Side-chain preferences at a modelled antibody interface with MntR

A helical glutamate of the bacterial transcriptional regulator MntR sits where the two chains of a designed antibody Fv meet, receiving a hydrogen bond from a heavy-chain histidine and a salt bridge from a light-chain arginine. The structures and the effects of all substitutions described here come from computational prediction, not measurement.

The MntR sequence is: MPDSLSASKQDYLETILDFSQETGVARSVDIARTLGVSRASVNKSLGALRDSGLVEHEHYGNIRLTTVGLKMARAVRARHNALKMFLTEILGVDEETAEHDACRMEHAISRTTAQKLEEYLASLKK

The starting Fv is: VH: EVQLVESGGGLVQPGRSLRLSCTTSGFTFSYSHMSWFRQAPGKGLEWVGFILTKKMGGTAEYAAFVKGRFTISRDDSRSIAYLQMTSLKPEDTAVYYCSRHHLYSPQSDYWGQGTLVTVSS VL: DILMTQTPLSLSVTPGQPASISCKSSQSLLNTLGITALYWYLQKPGQSPQLLIYEASNRASGVPERFSGSGSGTDFTLKIRRVEAEDVGVYYCMQTVQAQRTFGQGTKVEIK

The predicted pose of the binder on its target:
Amino acid sequence: MPDSLSASKQDYLETILDFSQETGVARSVDIARTLGVSRASVNKSLGALRDSGLVEHEHYGNIRLTTVGLKMARAVRARHNALKMFLTEILGVDEETAEHDACRMEHAISRTTAQKLEEYLASLKK
Amino acid sequence: EVQLVESGGGLVQPGRSLRLSCTTSGFTFSYSHMSWFRQAPGKGLEWVGFILTKKMGGTAEYAAFVKGRFTISRDDSRSIAYLQMTSLKPEDTAVYYCSRHHLYSPQSDYWGQGTLVTVSS
Amino acid sequence: DILMTQTPLSLSVTPGQPASISCKSSQSLLNTLGITALYWYLQKPGQSPQLLIYEASNRASGVPERFSGSGSGTDFTLKIRRVEAEDVGVYYCMQTVQAQRTFGQGTKVEIK
């Protein structure tokens, strides 16, 4: 199970999710540009994600999230967003610091802790 | 509370430039993609473009009619989105709105009040 | 670009009566994530647009239950079960299946 999915693999899933959602298509060239990595690195990581059942390749270099991949990508996004919201809105941390810290914290906290944080923040918005 | 406030509109002559600002508060700006829309007097809504988060490369997409003349940018440290308009034409006369994209869906869920740009001799 | 066609363009309704607005797209609005990327907005007189319905059928936060959205593929409907005075304005459908967002022409709803 990709519960221990590496930080870079999490970034790949979130990137694929955003492009699919906002532009309708996720391409390996866009992923490489966005993440600042080589095309070879993208192909290797996509291969690993495909082997884990999280993505599939389509025509013309397009990348699609599987049902499991979509659930995982959304969980990664929610964890990052929850930490960022907590840092900025509850603790008053400036945006740049909060982004940096949230990126580091999301790799360090357990899924259980992240879930509780998400629940707490949702309760504030009734 | 989520707030978006557009500013910088006004009367300008054709061929001139104008920069609009979208000042935001009440949400984590750096996590939101941002859109600009416009509405000519008495007409319907029209999408101008959007800019992705810095994490996603900070790249922008534009409607065909404004591509090449307008540039969308963002300053995450100040929580401001910008629309730089150049080579303005009379048909660019409109109220310009900024909006944020929802965190979990690509729709624009909160909009500013708009700023009027009038392009006339 | 995806063409979005709304009917009717104008609608006069007696308070308490239902209203129904159609939105048809030139191609399917089902995106690669399996989600129908169709949204409804209301622009009340003198105000900026506000989101009513996201993903064809989900009411946005704070939107009264009298509003409902339905449809799939290329054919969508917004219904107001009992129109109230505060519901006057122009209703727009919008798609996000592609980067190029497009709106319908708008449906102006007025009270008789």

Numbering runs sequentially along each chain. Antibody residues are marked heavy or light, and unmarked residues belong to MntR. Each variant is compared with the parent, the best design up to that point.

The glutamate is E22, held by heavy H101 and light R101 and flanked by heavy H33, heavy L52 and heavy P106. Heavy L52 and heavy M56 cover F19, while light A99 pairs its backbone with that of T23. Light L33 lies against L17, S20, Q21 and L70, and heavy Y31 rests on K84 and E99.

Heavy H33K+L52N with light L33Y greatly reduces predicted binding. The lysine forms salt bridges with D18 and E22 but approaches the positive R77, and the asparagine trades packing on F19 and E22 for a hydrogen bond to D18. The tyrosine bonds to S20 and the L65 backbone while leaving L17 and Q21. The new polar contacts apparently fail to repay the lost packing and added repulsion.

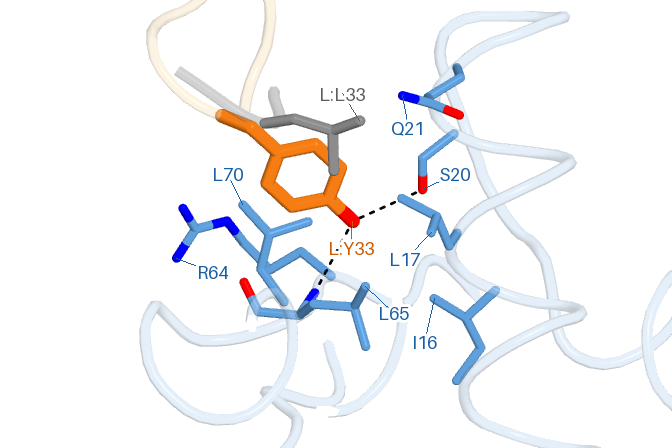
Light L33Y beside L17, S20, Q21, L65 and L70, with the old side chain gray, the new one orange and target residues blue. These views use one predicted model apiece and draw its polar contacts as dashes; the description keeps to bonds found in a majority of the models.

Predicted binding is reduced by heavy L103Q with light A99H+R101K. The glutamine gains a hydrogen bond to D18, but CDR-L3 loses both its backbone pairing with T23 and its hold on E22. Lysine retains the charge of arginine yet probably cannot span the glutamate's side chain and backbone as a guanidinium group can.

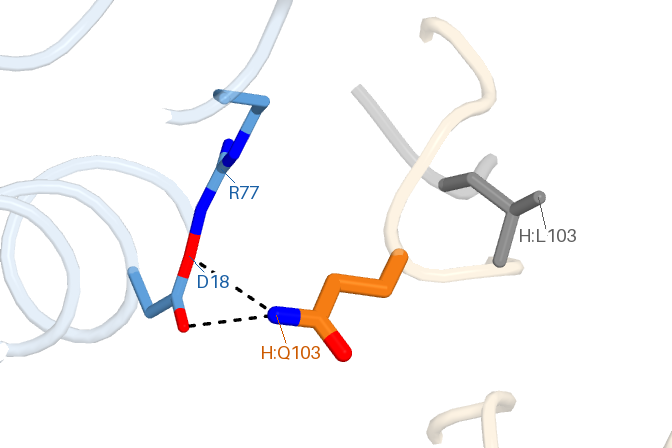
Heavy L103Q near D18 and R77, with the parent superposed on the variant's pose.

With heavy Y31D+L103N+P106I, predicted binding is essentially unchanged. The aspartate forms a salt bridge with K84 but sits near the negative E99. The isoleucine gives up the proline's contacts with Q21 and E22, while heavy Q107 gains a hydrogen bond to E22. Gains and losses may cancel, and the parent is retained.

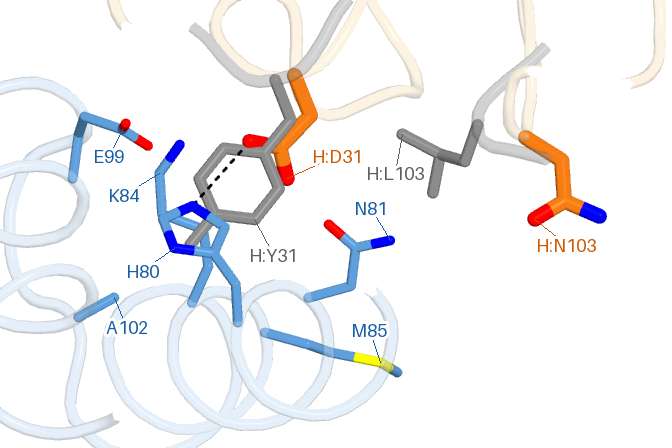
Heavy Y31D+L103N with N81, K84 and E99.

Combining heavy Y31A with light I35T+A99P reduces predicted binding. The alanine still touches E99 but no longer reaches K84, and light position 35 remains marginal to R74. Proline stays against T23 without the backbone hydrogen bond, a plausible cost of its rigid ring and missing amide hydrogen.

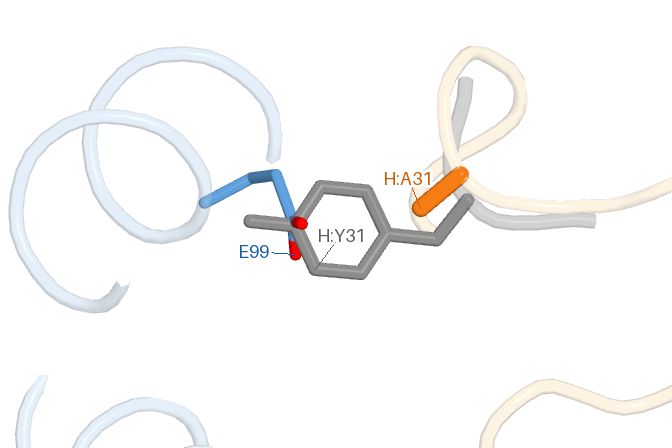
Heavy Y31A beside E99, with the parent overlaid on the variant's pose.

The variant carrying heavy G57A and light L33N+T96F+A99P has sharply reduced predicted binding. It cannot be placed reliably on MntR, so its contacts are unknown. In the parent, light L33 and light A99 make the substantial contacts among these positions, which makes their replacement the likelier cause.

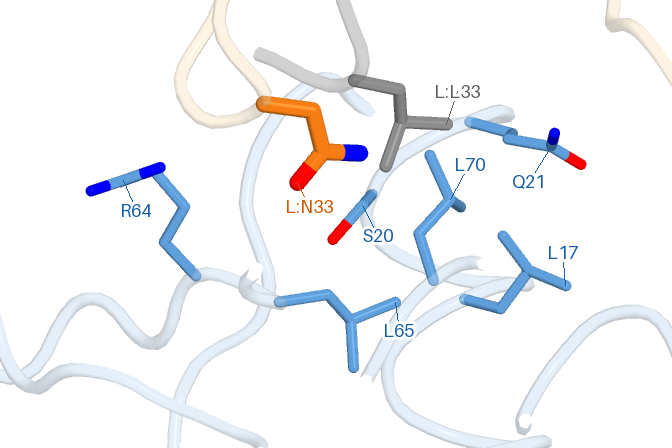
Light L33N with L17, S20, Q21 and L70.

Heavy F50A+L52D+H101F with light A99I also reduces predicted binding greatly, and leaves the docking uncertain. Phenylalanine cannot supply the histidine's hydrogen bond to E22, and aspartate would put negative charge where leucine meets F19 and E22. Either could disturb the center of the site.

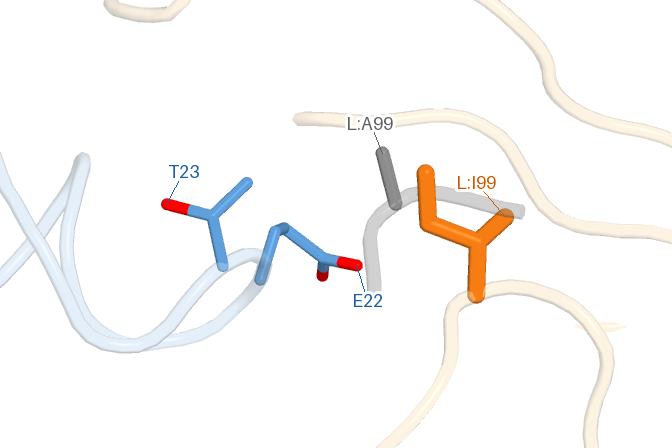
Light A99I next to E22 and T23.

For heavy Y31K+L52D with light I35W, predicted binding is strongly reduced. No dependable structure emerges to explain this. The recurrence of heavy L52D fits repulsion from E22, although its effect cannot be separated from those of the lysine and the bulky tryptophan.

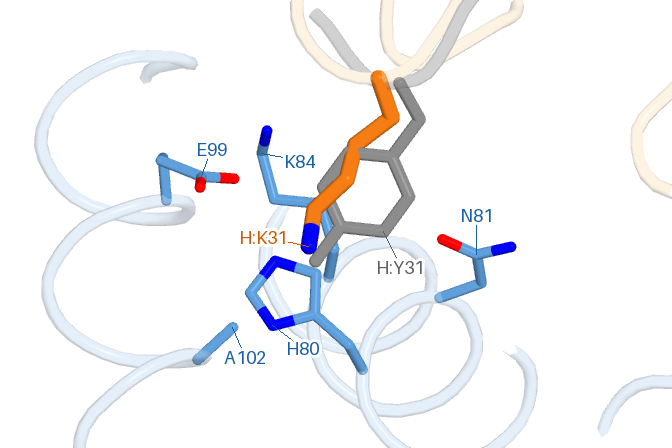
Heavy Y31K near K84 and E99, with the variant superposed on the parent's pose.

Heavy H33A+F50M+K55S+Y104L leaves predicted binding about unchanged and is not carried forward. The alanine largely withdraws from E22, whereas the leucine settles against N81. Heavy T28 gains a hydrogen bond to E89, and heavy Y31 bonds to the backbones of N81 and M85. Heavy H33 thus seems replaceable, at least alongside these gains.

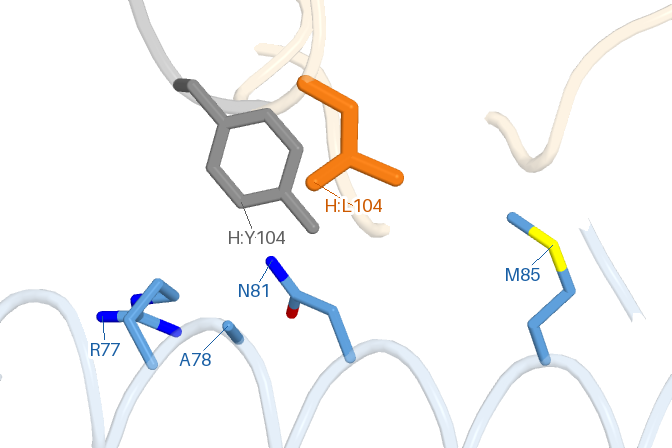
Heavy Y104L among R77, A78, N81 and M85.

Predicted binding is improved by heavy L103P+S105E with light T32Y, and this variant becomes the parent. Where threonine only grazes the target, tyrosine lies against S20, R64 and L65 and hydrogen-bonds to S20 and the L65 backbone. Light L33 keeps its place alongside. The CDR-H3 substitutions make little contact, so the tyrosine is a plausible contributor, though it is not tested alone.

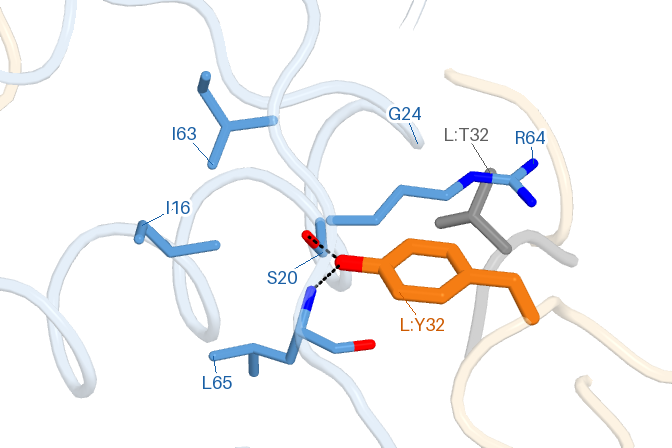
Light T32Y beside S20, R64 and L65.

Heavy T28R+P103D with light Y32W reduces predicted binding. The arginine loses the threonine's contact with E95, and the aspartate only skims R77 and N81. Tryptophan lies against E58 and R64 without the bonds to S20 and L65, suggesting that a larger ring cannot stand in for the tyrosine hydroxyl.

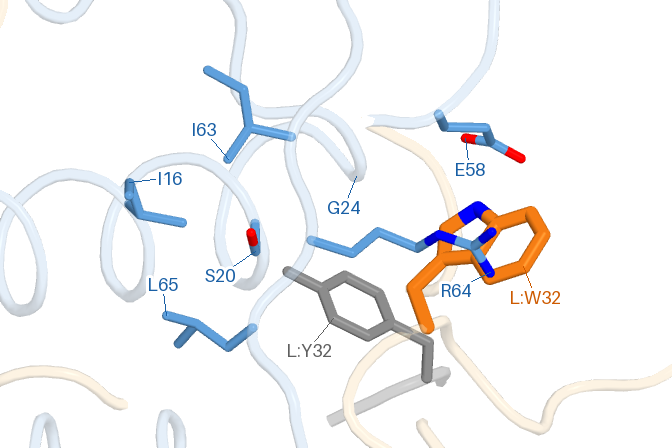
Light Y32W with S20, E58, R64 and L65.

When heavy F50Q+M56Y accompanies light Y32F, predicted binding is greatly reduced. The modelled arrangement is too uncertain to interpret. Phenylalanine lacks the hydroxyl, but the heavy substitutions also replace side chains that rest on T23, D18 and F19, so the cause may be shared.

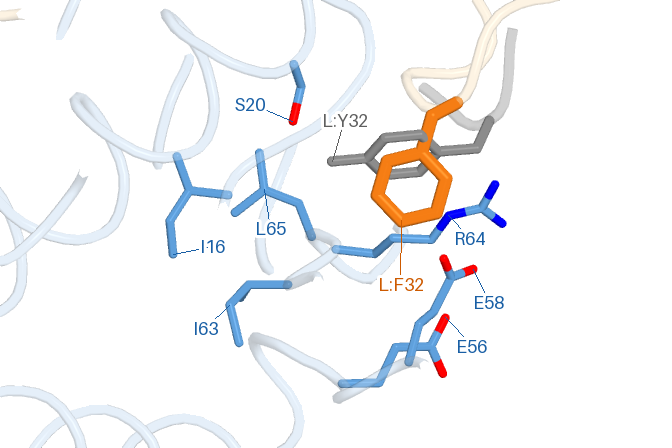
Light Y32F near S20, R64 and L65, with the variant overlaid on the parent's pose.

Heavy Y104K+E105A with light T96V gives reduced predicted binding. Lysine preserves the tyrosine's contacts with R77 and H80, and the other substituted positions are peripheral. Heavy P106 leaves Q21 and E22, but the same loss is tolerated earlier, so the contacts offer no clear explanation.

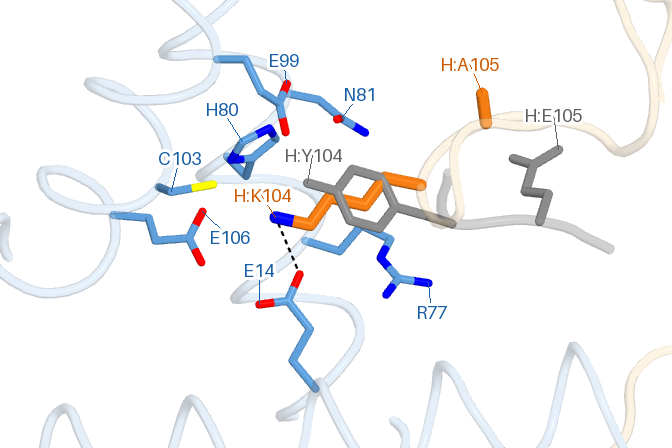
Heavy Y104K+E105A with R77, H80, N81 and E99.

Predicted binding is much reduced with heavy Y31S+K55E and light A99R. Serine hydrogen-bonds to E99 and arginine to the T23 backbone, but glutamate loosens the contact with T34. Light Y32, although unaltered, loses its hold on S20. The substitutions may shift the Fv enough to spoil contacts elsewhere.

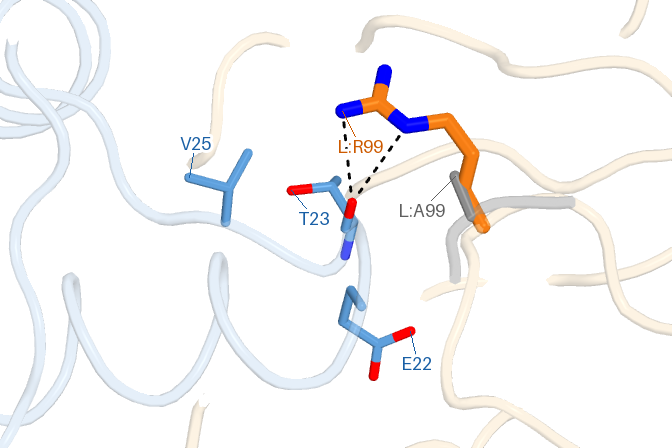
Light A99R beside E22, T23 and V25.

Heavy T28A+T53S with light V97L+Q100L improves predicted binding and is adopted as the parent. Alanine keeps the threonine's contact with E95 and adds E96 and E99, while heavy S30 gains a hydrogen bond to E96. The other substituted residues make little or no contact, and light L33 slips off S20. A smaller side chain may let CDR-H1 approach this acidic helix more closely.

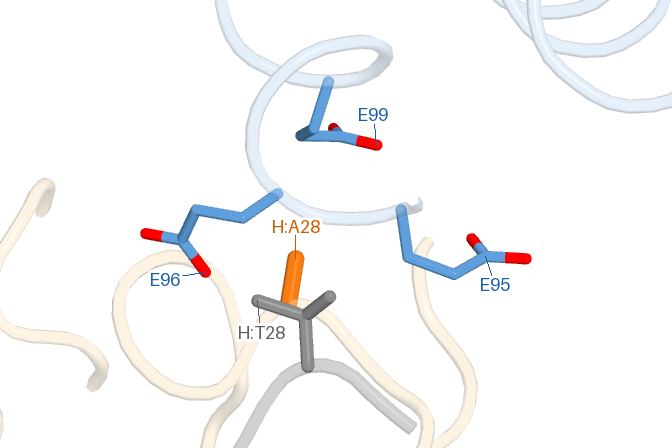
Heavy T28A against E95, E96 and E99.

With heavy S108K+D109Q and light Q98T, predicted binding is improved, and these substitutions are kept. None engages MntR appreciably, so the effect is probably indirect, perhaps through the shape of CDR-H3 or a more positive charge facing an acidic site. Heavy H102 gains a hydrogen bond to E99 and heavy Y31 reaches C103. Against this, heavy Y104 loses hydrogen bonds to R77, H80 and N81, and heavy R100 nears the like-charged K84.

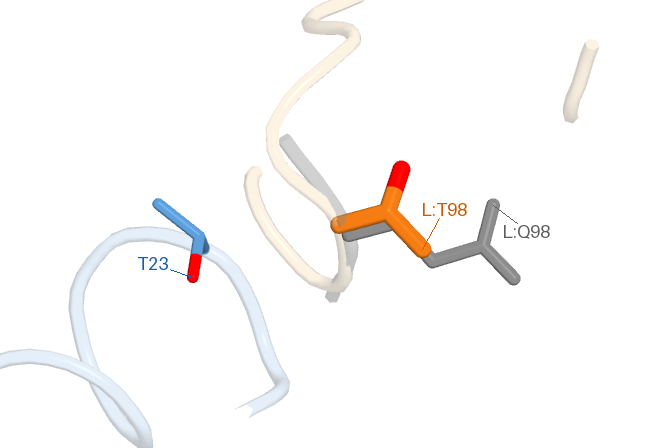
Light Q98T near T23.

Heavy F50L+Y104Q with light Y32W+L33F strongly reduces predicted binding. Glutamine keeps a hydrogen bond to E14 and adds bonds to H80 and N81, but abandons D18. Tryptophan again forfeits the bonds to S20 and L65, and phenylalanine leaves L17 and Q21. CDR-H1 also loses its hydrogen bonds to E96, so the cost appears to be spread across both chains.

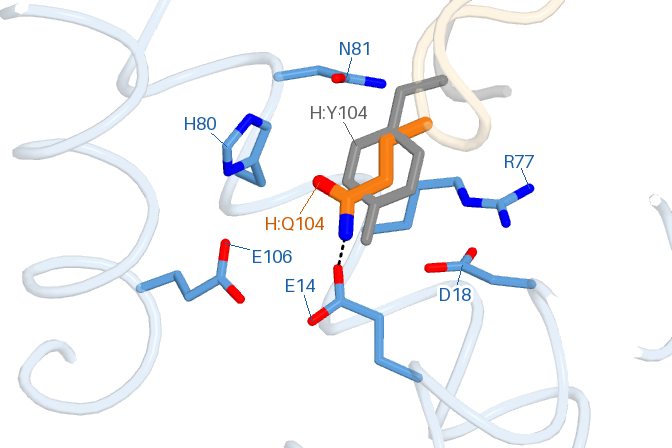
Heavy Y104Q among E14, D18, R77, H80 and N81.

Predicted binding is reduced for heavy A28H+Y31R with light L33H. The heavy-chain histidine adds contact with H100 and the arginine forms a salt bridge with E99, yet heavy F29 and heavy S30 lose their bonds to E96. The light-chain histidine bonds to the L65 backbone but vacates L17, S20 and Q21. Close fit again seems to matter more than added polar contacts.

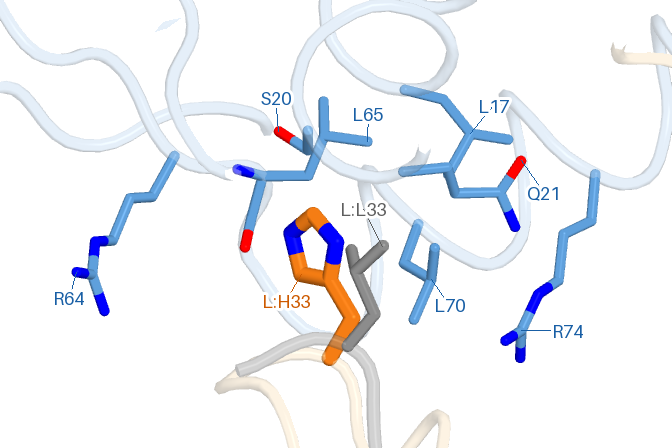
Light L33H with L17, S20, Q21, L65 and L70.

The best design overall carries heavy T28A+T53S+L103P+S105E+S108K+D109Q and light T32Y+V97L+Q98T+Q100L. Its predicted binding is greatly improved over the start, and its interface is modelled with confidence.

Its sequence is: VH: EVQLVESGGGLVQPGRSLRLSCTTSGFAFSYSHMSWFRQAPGKGLEWVGFILSKKMGGTAEYAAFVKGRFTISRDDSRSIAYLQMTSLKPEDTAVYYCSRHHPYEPQKQYWGQGTLVTVSS VL: DILMTQTPLSLSVTPGQPASISCKSSQSLLNYLGITALYWYLQKPGQSPQLLIYEASNRASGVPERFSGSGSGTDFTLKIRRVEAEDVGVYYCMQTLTALRTFGQGTKVEIK

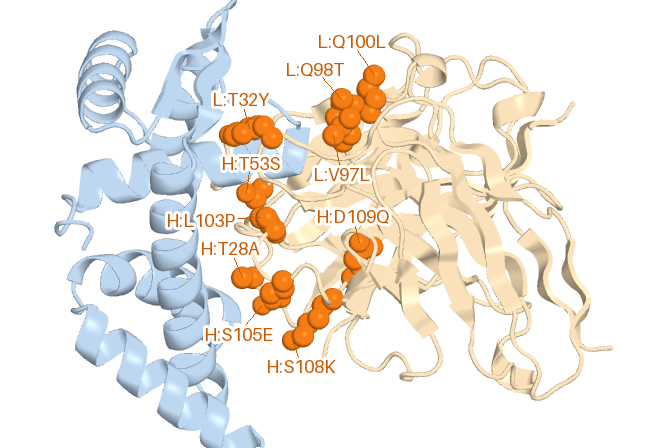
The whole final complex, with MntR pale blue, the Fv pale orange and side chains that differ from the start as orange spheres.

Because the substitutions come in groups, preferences at single positions remain inferences. At the center, the predictions favor hydrogen-bond donors around E22, supplied by heavy H101 and light R101, with nonpolar heavy L52 and heavy M56 over F19 and a small light A99 paired with the T23 backbone. In CDR-L1 they favor tyrosine at light 32, bonding to S20 and L65, beside an aliphatic light L33 against L17 and L70. On the other flank, they favor a small residue at heavy 28, hydrogen bonds from heavy S30 and heavy H102 to E96 and E99, and a tyrosine at heavy 104 spanning E14, D18, R77 and H80. They disfavor polar or acidic residues at heavy 52, proline or bulk at light 99, aromatic or polar replacements at light 33, and rings without the hydroxyl at light 32. New hydrogen bonds and salt bridges bring little predicted benefit when they displace this arrangement.